# Reading a Greasy Groove: A Nanobody Against a Winged Helix-Turn-Helix Domain

The target is a winged helix-turn-helix domain-containing protein from Pseudomonadota, and the sequence used here may be one domain of it. Proteins with this fold commonly bind DNA.

The site poses a mixed chemical problem. Target helices offer greasy and aromatic side chains, including Leu11, Phe18, Trp22 and Ile87, and a neighboring strand adds Phe31, Ile32 and Phe34. Charges are scattered among them: Arg2, Arg17 and Lys19 are positive, while Glu35 and Glu86 are negative. A binder has to cover the greasy surface without stranding a charge or placing like charges together.

All structures and binding outcomes described here come from computation; none has been measured in a laboratory.

Target sequence: MRKVTIKAESLRAAGERFKRTWKTGQAEGEFITFENGDLMLQTLTRKRWELINTLMNRGAMGVRELARSVNRDPKNVHTDIAALKEIGLVTDIEGRVTVPYDEIDYIVARPKRTAVNA

The binder is a nanobody, numbered straight along its chain rather than by an antibody scheme.

Starting binder sequence: EVQLVESGGGLVQPGGSLRLSCTASGMTFNVIGRGWYRQAPGNQRELAATIESDGSTNYADSVKGRFTISRDKNTVYLQMNSLKPEDTAVYYCHLFRQVRPGIYFDYWGQGTQVTVSS

Backbone model:
Amino acid sequence: MRKVTIKAESLRAAGERFKRTWKTGQAEGEFITFENGDLMLQTLTRKRWELINTLMNRGAMGVRELARSVNRDPKNVHTDIAALKEIGLVTDIEGRVTVPYDEIDYIVARPKRTAVNA
Amino acid sequence: EVQLVESGGGLVQPGGSLRLSCTASGMTFNVIGRGWYRQAPGNQRELAATIESDGSTNYADSVKGRFTISRDKNTVYLQMNSLKPEDTAVYYCHLFRQVRPGIYFDYWGQGTQVTVSS
């Protein structure tokens, strides 16, 4: 099983990520982090989620077949697929697109406060 | 898609040395940093060492002077000298990159076991 976790989280600095203890019990995993929820919603639109769901349910297919499956203009589907490939949620293997994950965790959580030592 | 392949773990006596390697394959543009984290049973995953794209390094206090992180193009190394039983853990390779403005990806290896025991 291959999983990716998608979340919105303020990334104050790359150095903080490298210095902090990770709380996950997972040995490995992939994470896609958006700086905020607005960016996440702007990127992962309802129509783009429909493409992801279709690919996860039906398997790999060509973009034109996908467009027919969701009853959309192939040009618009191609644009959405390019955006999803850019962030790693979709991959293209020999002209067929697929979601390379068996599970997508989509997390919205209250931001944690960083303790400040006095 | 980035894939991380780790090697170099094993069983070693106290005072011994090991060299861990982690090679990244796939698209590795806009890498912010790479590193090694470790997790002992029952503990959280903690930083061991990091190296940023500008060559800056950071070490956990518990390994300073004994561990050295270095890199060659697609591979990051952890030279571990003067190993102690307390260094026993699964060591995870980490790569952190920016996919687009405001969108980040964390990649983790599957881990390599390091055991320091008589």

In the starting model, the long CDR3 loop does much of the work. Binder Phe96 packs against target Ala14, Arg17 and Phe18, binder Ile103 sits against Phe34, Leu39 and Ile87, and binder Arg100 forms a salt bridge with Glu86. Each step below changes the parent sequence, meaning the best design so far.

## The End of CDR3

Step 1 makes the mutation p.Asp106Phe, near the end of CDR3. It is predicted to bind more tightly than the parent, and Phe106 is carried forward. The original Asp106 forms a salt bridge with target Arg17 and packs on Arg17, Trp22 and Phe31. Phe106 gives up the salt bridge but touches Ala14, Arg17, Phe18, Phe31 and Thr33, while the backbone hydrogen bond with Phe31 remains. A likely reason is that an aromatic ring suits this largely greasy patch better than a charge does.

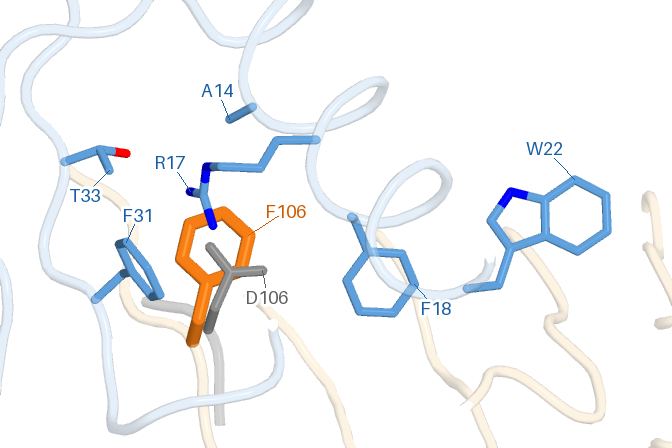
Close-up of p.Asp106Phe, with the old side chain in gray, the new one in orange and target residues including Arg17, Phe18 and Phe31 in blue. Dashes in these pictures mark polar contacts in a single prediction; only those that persist from model to model count as bonds in the text.

Step 2 combines four CDR3 mutations: p.Leu95Ile, p.Tyr104His, p.Phe106Arg and p.Tyr107Arg. Together they are expected to reduce affinity sharply, so the parent sequence stays as it was. In the parent, binder Tyr104 packs on target Leu11 and hydrogen-bonds to Glu35, and Phe106 fills the patch described above. Leu95 and Tyr107 make only light contact, with Phe18 and Glu30. The model gives no reliable placement for the new side chains, so their contacts cannot be read. Two added positive charges near a surface that already holds Arg17 may be part of the problem, but the four effects cannot be separated.

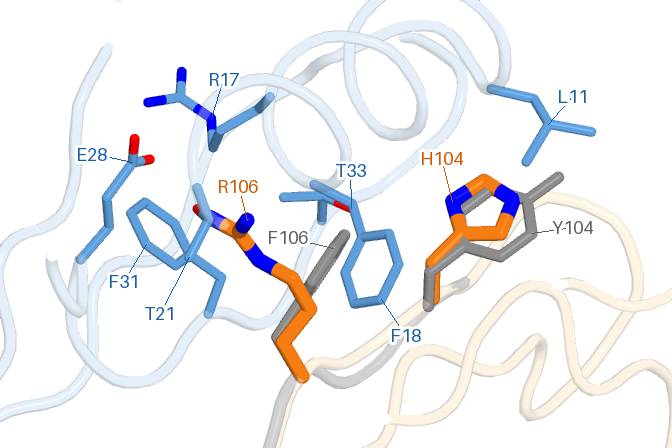
Close-up of p.Phe106Arg and p.Tyr104His, with target residues including Leu11, Arg17, Phe18 and Phe31.

## Across the Three Loops

Step 3 also brings four mutations at once: p.Phe29Tyr and p.Arg34Met in CDR1, p.Thr50Tyr in CDR2 and p.Phe105Leu in CDR3. The set is computed to be favorable, and all four are carried forward. Residue 29 has no steady target contact before or after, and residue 34 loses only a faint touch on Phe18. Tyr50 keeps the packing on target Phe18 that Thr50 had and adds Trp22. Leu105, by contrast, touches Phe31, Ile32 and Ile87 only lightly, where Phe105 had packed on Glu30, Ile32, Ile87 and Gly88. The larger aromatic surface at position 50 may help, though nothing here isolates it from its three companions.

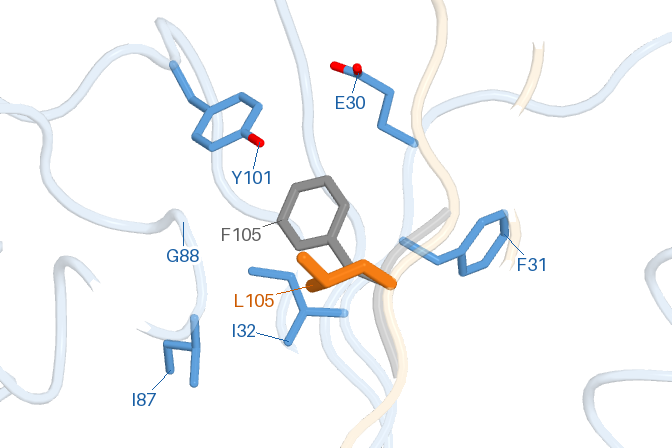
Close-up of p.Phe105Leu, with target residues including Phe31, Ile32 and Ile87.

## Positions 105 and 103

Step 4 makes the mutation p.Leu105Pro in CDR3. By the model, this design is far less likely to bind, and Leu105 stays. The leucine's own contacts with target Phe31, Ile32 and Ile87 are light, so their loss alone would not suggest so large a drop. The proline has no reliable placement in the model. Proline's rigid ring restricts the backbone, which may disturb the loop that carries the neighboring contacts.

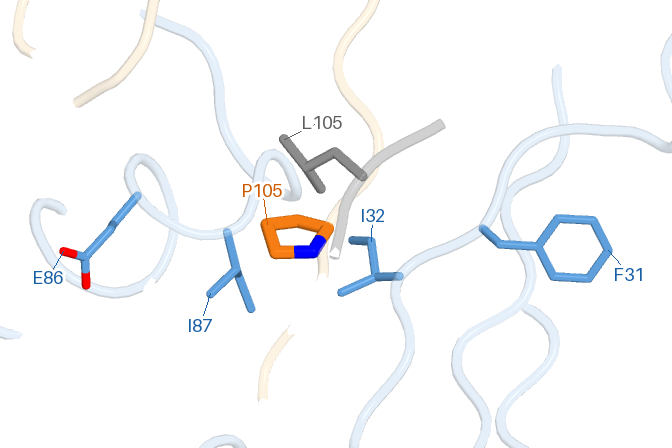
Close-up of p.Leu105Pro, with target residues Phe31, Ile32, Glu86 and Ile87.

Step 5 makes the mutation p.Ile103Val, also in CDR3. Predicted binding is about the same as the parent's, and Ile103 is kept. The isoleucine packs on target Phe34, Leu39 and Ile87. The slightly smaller valine holds on to Phe34 and Leu39 but loses Ile87. Binder Val99 picks up packing on Ile87 in the same model, which may be why the change is close to neutral.

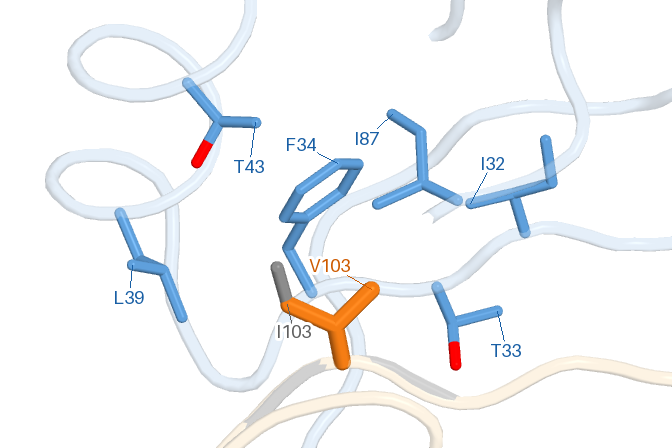
Close-up of p.Ile103Val, with target residues including Phe34, Leu39 and Ile87.

## Position 96 and CDR1

Step 6 makes the mutation p.Phe96Trp, in the first half of CDR3. It is expected to enhance affinity, and Trp96 joins the parent sequence. Phe96 now packs on target Leu11 and Gly15, its earlier contact with Phe18 having gone in step 3. Trp96 keeps both neighbors and reaches Phe18 as well. The larger aromatic side chain probably covers more of this greasy helical surface.

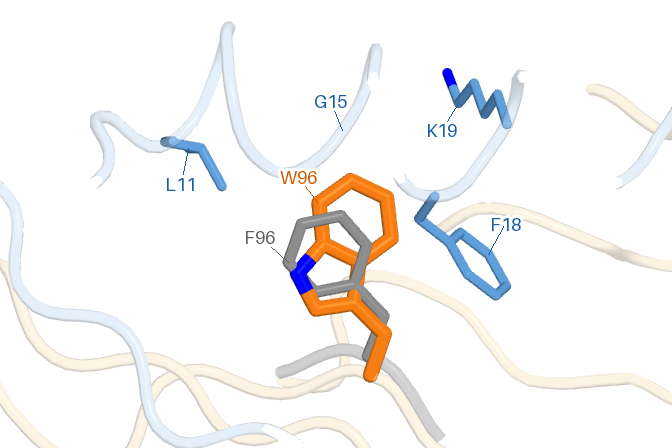
Close-up of p.Phe96Trp, with target residues Leu11, Gly15, Phe18 and Lys19.

Step 7 makes the mutation p.Ile32Leu in CDR1. The model sees essentially no difference in binding, and Ile32 remains in the parent. Either side chain only grazes target Leu11. Elsewhere, binder Phe106 gains packing on Thr33 while binder Tyr104 loses its hydrogen bond to Glu35. Isoleucine and leucine are alike in size and greasiness, so a neutral result at such a lightly used position is unsurprising.

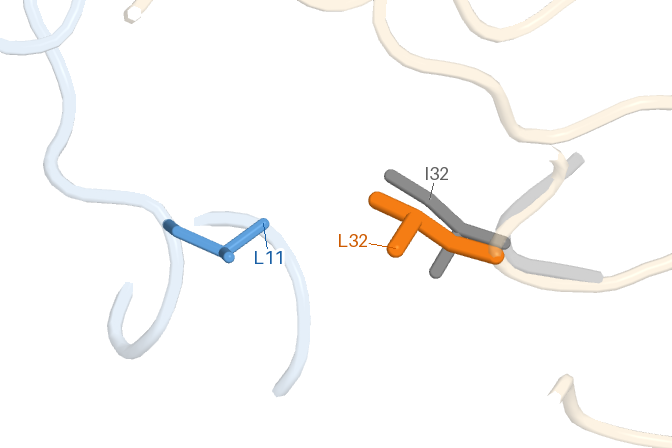
Close-up of p.Ile32Leu, with target residue Leu11.

## The Middle of CDR3

Step 8 returns to position 103 with the mutation p.Ile103Leu. It is computed to be strongly unfavorable, and Ile103 stays. Leu103 still packs on target Phe34 and Ile87 but loses Leu39, a contact that valine kept in step 5. Nearby, binder Arg100 loses its packing on Glu86 and gains a hydrogen bond to Thr43, while binder Val99 gains packing on Glu86. Since leucine is as large and greasy as isoleucine, its different shape may fit less well here, but the listed contacts do not fully account for the size of the drop.

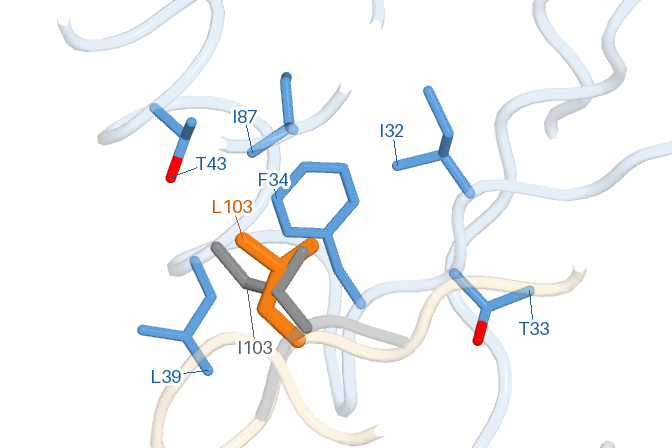
Close-up of p.Ile103Leu, with target residues including Phe34, Leu39, Thr43 and Ile87.

Step 9 makes the mutation p.Tyr104Asp. It is predicted to bind more weakly, so Tyr104 is retained. Tyr104 packs on target Leu11, hydrogen-bonds to Glu35 through its side chain and pairs with Thr33 through its backbone. With aspartate, only the backbone bond survives. A small, negatively charged side chain is a poor substitute for an aromatic one beside greasy Leu11, which probably explains the loss.

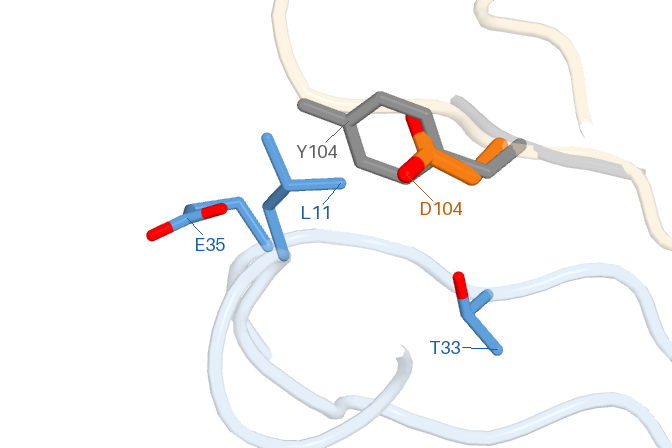
Close-up of p.Tyr104Asp, with target residues Leu11, Thr33 and Glu35.

Step 10 makes the mutation p.Val99Phe. The model expects a large loss of affinity, and Val99 stays in place. Val99 packs on target Ile87; Phe99 keeps that contact and adds Glu86. However, binder Arg100 loses its own packing on Glu86. The bulkier ring may be crowding this neighbor, although the contact changes look modest beside the predicted penalty.

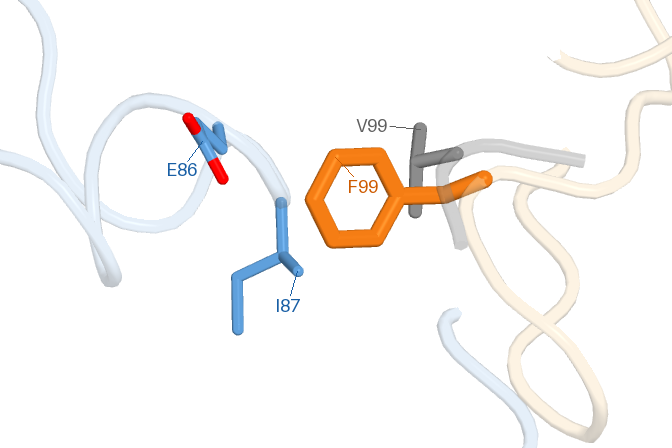
Close-up of p.Val99Phe, with target residues Glu86 and Ile87.

## CDR2 at Position 58

Step 11 makes the mutation p.Asn58Thr in CDR2. This design is much less likely to bind, by the model, and Asn58 is kept. Asn58 packs on target Trp22, whereas Thr58 only brushes Lys19. The changes spread into the binder's framework: Tyr37 loses packing on target Ala27, and Arg45 loses a backbone hydrogen bond with the same residue. Trp108 gains a hydrogen bond to the backbone of Gly29. Threonine's smaller side chain may simply not support the contact with Trp22.

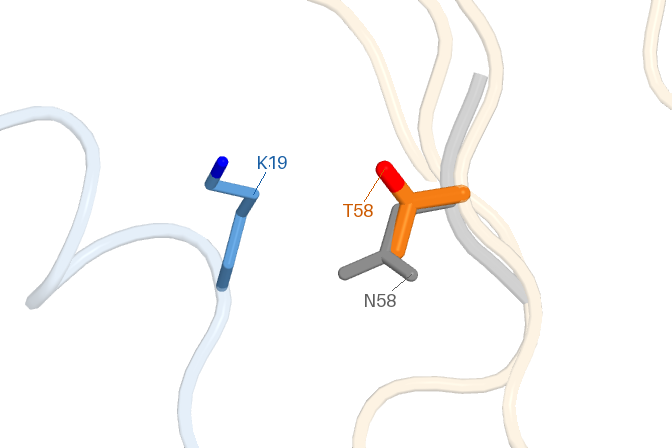
Close-up of p.Asn58Thr, the old binder laid onto the new pose, with target residue Lys19.

## Positions 106 and 97

Step 12 makes the mutation p.Phe106Val. It is expected to reduce affinity, so Phe106 remains. In the current parent, Phe106 packs on target Ala14, Phe18 and Phe31. Val106 keeps Phe31 and the backbone hydrogen bond with it, but loses the other two. Binder Trp96 picks up Ala14, which evidently does not make up the difference in the model. The likely reason is size: valine is greasy too, but it lacks the broad aromatic face.

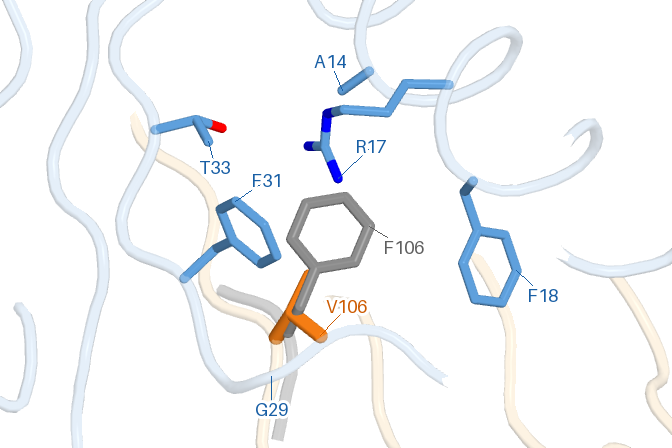
Close-up of p.Phe106Val, with target residues including Ala14, Phe18 and Phe31.

Step 13 makes the mutation p.Arg97Ala in CDR3. It is predicted to bind more tightly, and Ala97 is carried forward. Neither the arginine nor the alanine has a steady contact with the target, and no other contact change is seen. The contacts therefore do not explain the gain. It does show that a residue away from the interface can still affect the prediction.

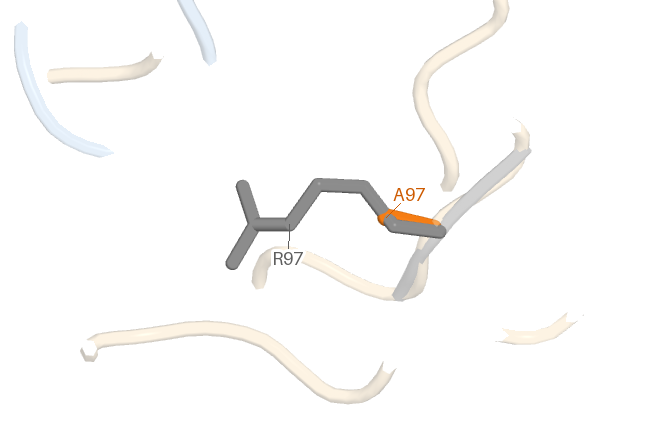
Close-up of p.Arg97Ala, where no target residue is close enough to be drawn.

## Positions 96 and 103 to 107

Step 14 combines p.Ile103Asp, p.Leu105Val, p.Phe106Thr and p.Tyr107Lys. The group is computed to be highly unfavorable, and none of it is kept. Asp103 holds target Phe34 but loses Leu39 and Ile87. Val105 packs on Ile32. Thr106 keeps the backbone bond with Phe31 and adds one from its side chain to that residue's backbone, yet loses the packing on Ala14, Phe18 and Phe31. Tyr107 had packed on and hydrogen-bonded to Arg2; Lys107 instead brings a like charge close to Arg2, while hydrogen-bonding to Tyr101. Replacing greasy and aromatic surface with polar or charged groups probably hurts, but the shares of the four mutations remain unknown.

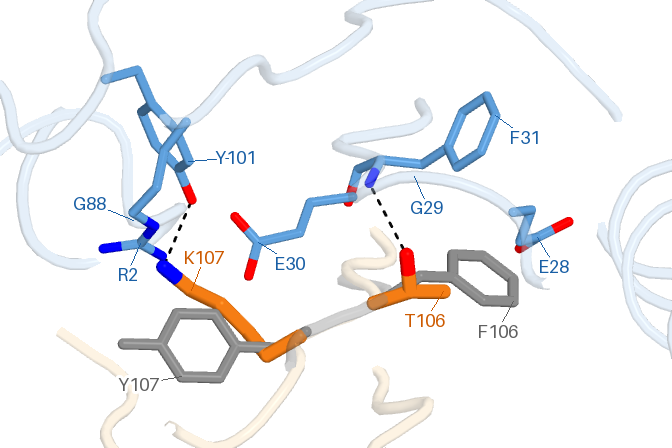
Close-up of p.Phe106Thr and p.Tyr107Lys, with target residues including Arg2, Phe31 and Tyr101.

Step 15 makes the mutation p.Trp96Tyr. It is predicted to bind more weakly than the parent, which keeps Trp96. The tryptophan packs on target Leu11, Gly15, Phe18 and Lys19, and the tyrosine retains only Phe18. Binder Tyr104 also loses its hydrogen bond to Glu35. Tyrosine is aromatic but smaller and more polar, which may make it a weaker cover for this surface.

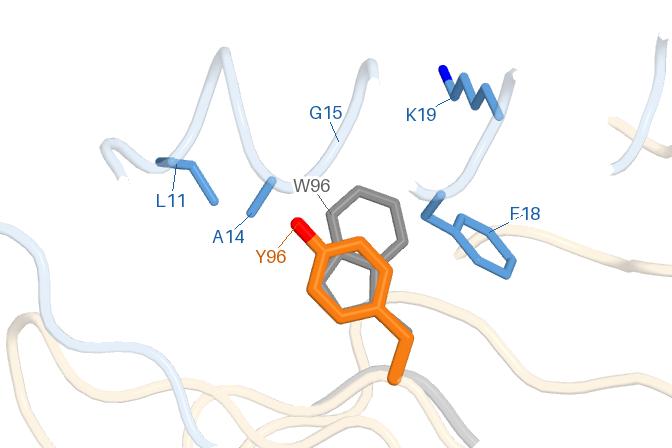
Close-up of p.Trp96Tyr, with target residues including Leu11, Gly15, Phe18 and Lys19.

Step 16 makes the mutation p.Leu105Met. Predicted affinity is practically unchanged, and Leu105 stays. The leucine lightly touches target Phe31, Ile32 and Ile87; the methionine lightly touches Phe31, Ile87, Gly88 and Tyr101. One flexible, greasy side chain replaces another of similar size, which fits the neutral result.

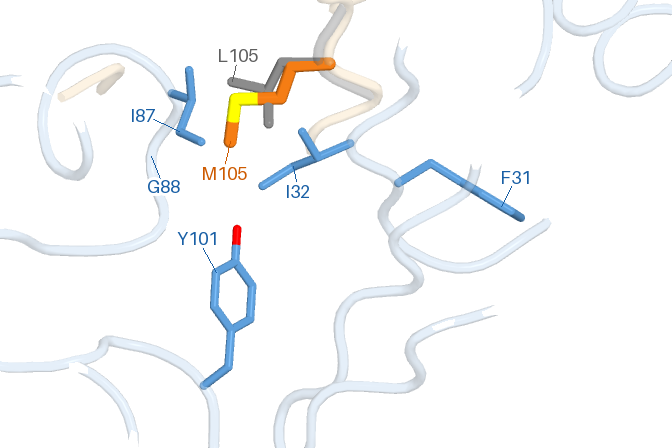
Close-up of p.Leu105Met, with target residues including Phe31, Ile32 and Ile87.

## The Resulting Interface

The best design is the one reached at step 13. It carries p.Phe29Tyr, p.Arg34Met, p.Thr50Tyr, p.Phe96Trp, p.Arg97Ala, p.Phe105Leu and p.Asp106Phe, and is predicted to bind far more tightly than the starting binder.

Final binder sequence: EVQLVESGGGLVQPGGSLRLSCTASGMTYNVIGMGWYRQAPGNQRELAAYIESDGSTNYADSVKGRFTISRDKNTVYLQMNSLKPEDTAVYYCHLWAQVRPGIYLFYWGQGTQVTVSS

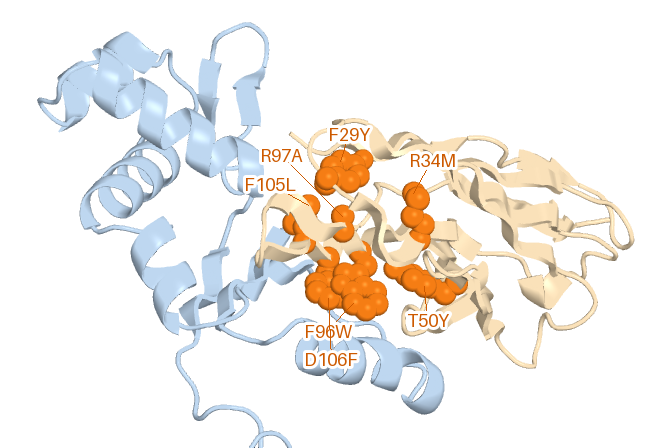
The whole final complex, with the target in pale blue, the binder in pale orange and the side chains that differ from the start as orange spheres.

## What This Target Wants from a Binder

The predictions favor large aromatic side chains over the target's helical surface. At position 96, tryptophan is preferred to phenylalanine and tyrosine, covering Leu11, Gly15, Phe18 and Lys19. At position 106, phenylalanine is preferred to aspartate and valine; arginine and threonine appear only in unfavorable groups. Tyr104 is worth keeping for Leu11 and Glu35. Tyr50 contacts Phe18 and Trp22, but its benefit was seen only alongside other mutations.

Elsewhere, shape matters as much as greasiness. Position 103 accepts isoleucine or valine against Phe34 and Leu39, but not leucine. Position 99 favors compact valine over phenylalanine. Position 105 tolerates leucine or methionine and should avoid proline. In CDR2, Asn58 is preferred to threonine beside Trp22.

Charge works best where it has a partner: in the final model, binder Arg100 pairs with Glu86 and binder Glu52 with Lys19, though neither was tested by mutation. Basic residues at position 107, near target Arg2, look risky, but they were tried only in groups. Finally, the gain from Ala97 is a reminder that the contacts do not explain every prediction.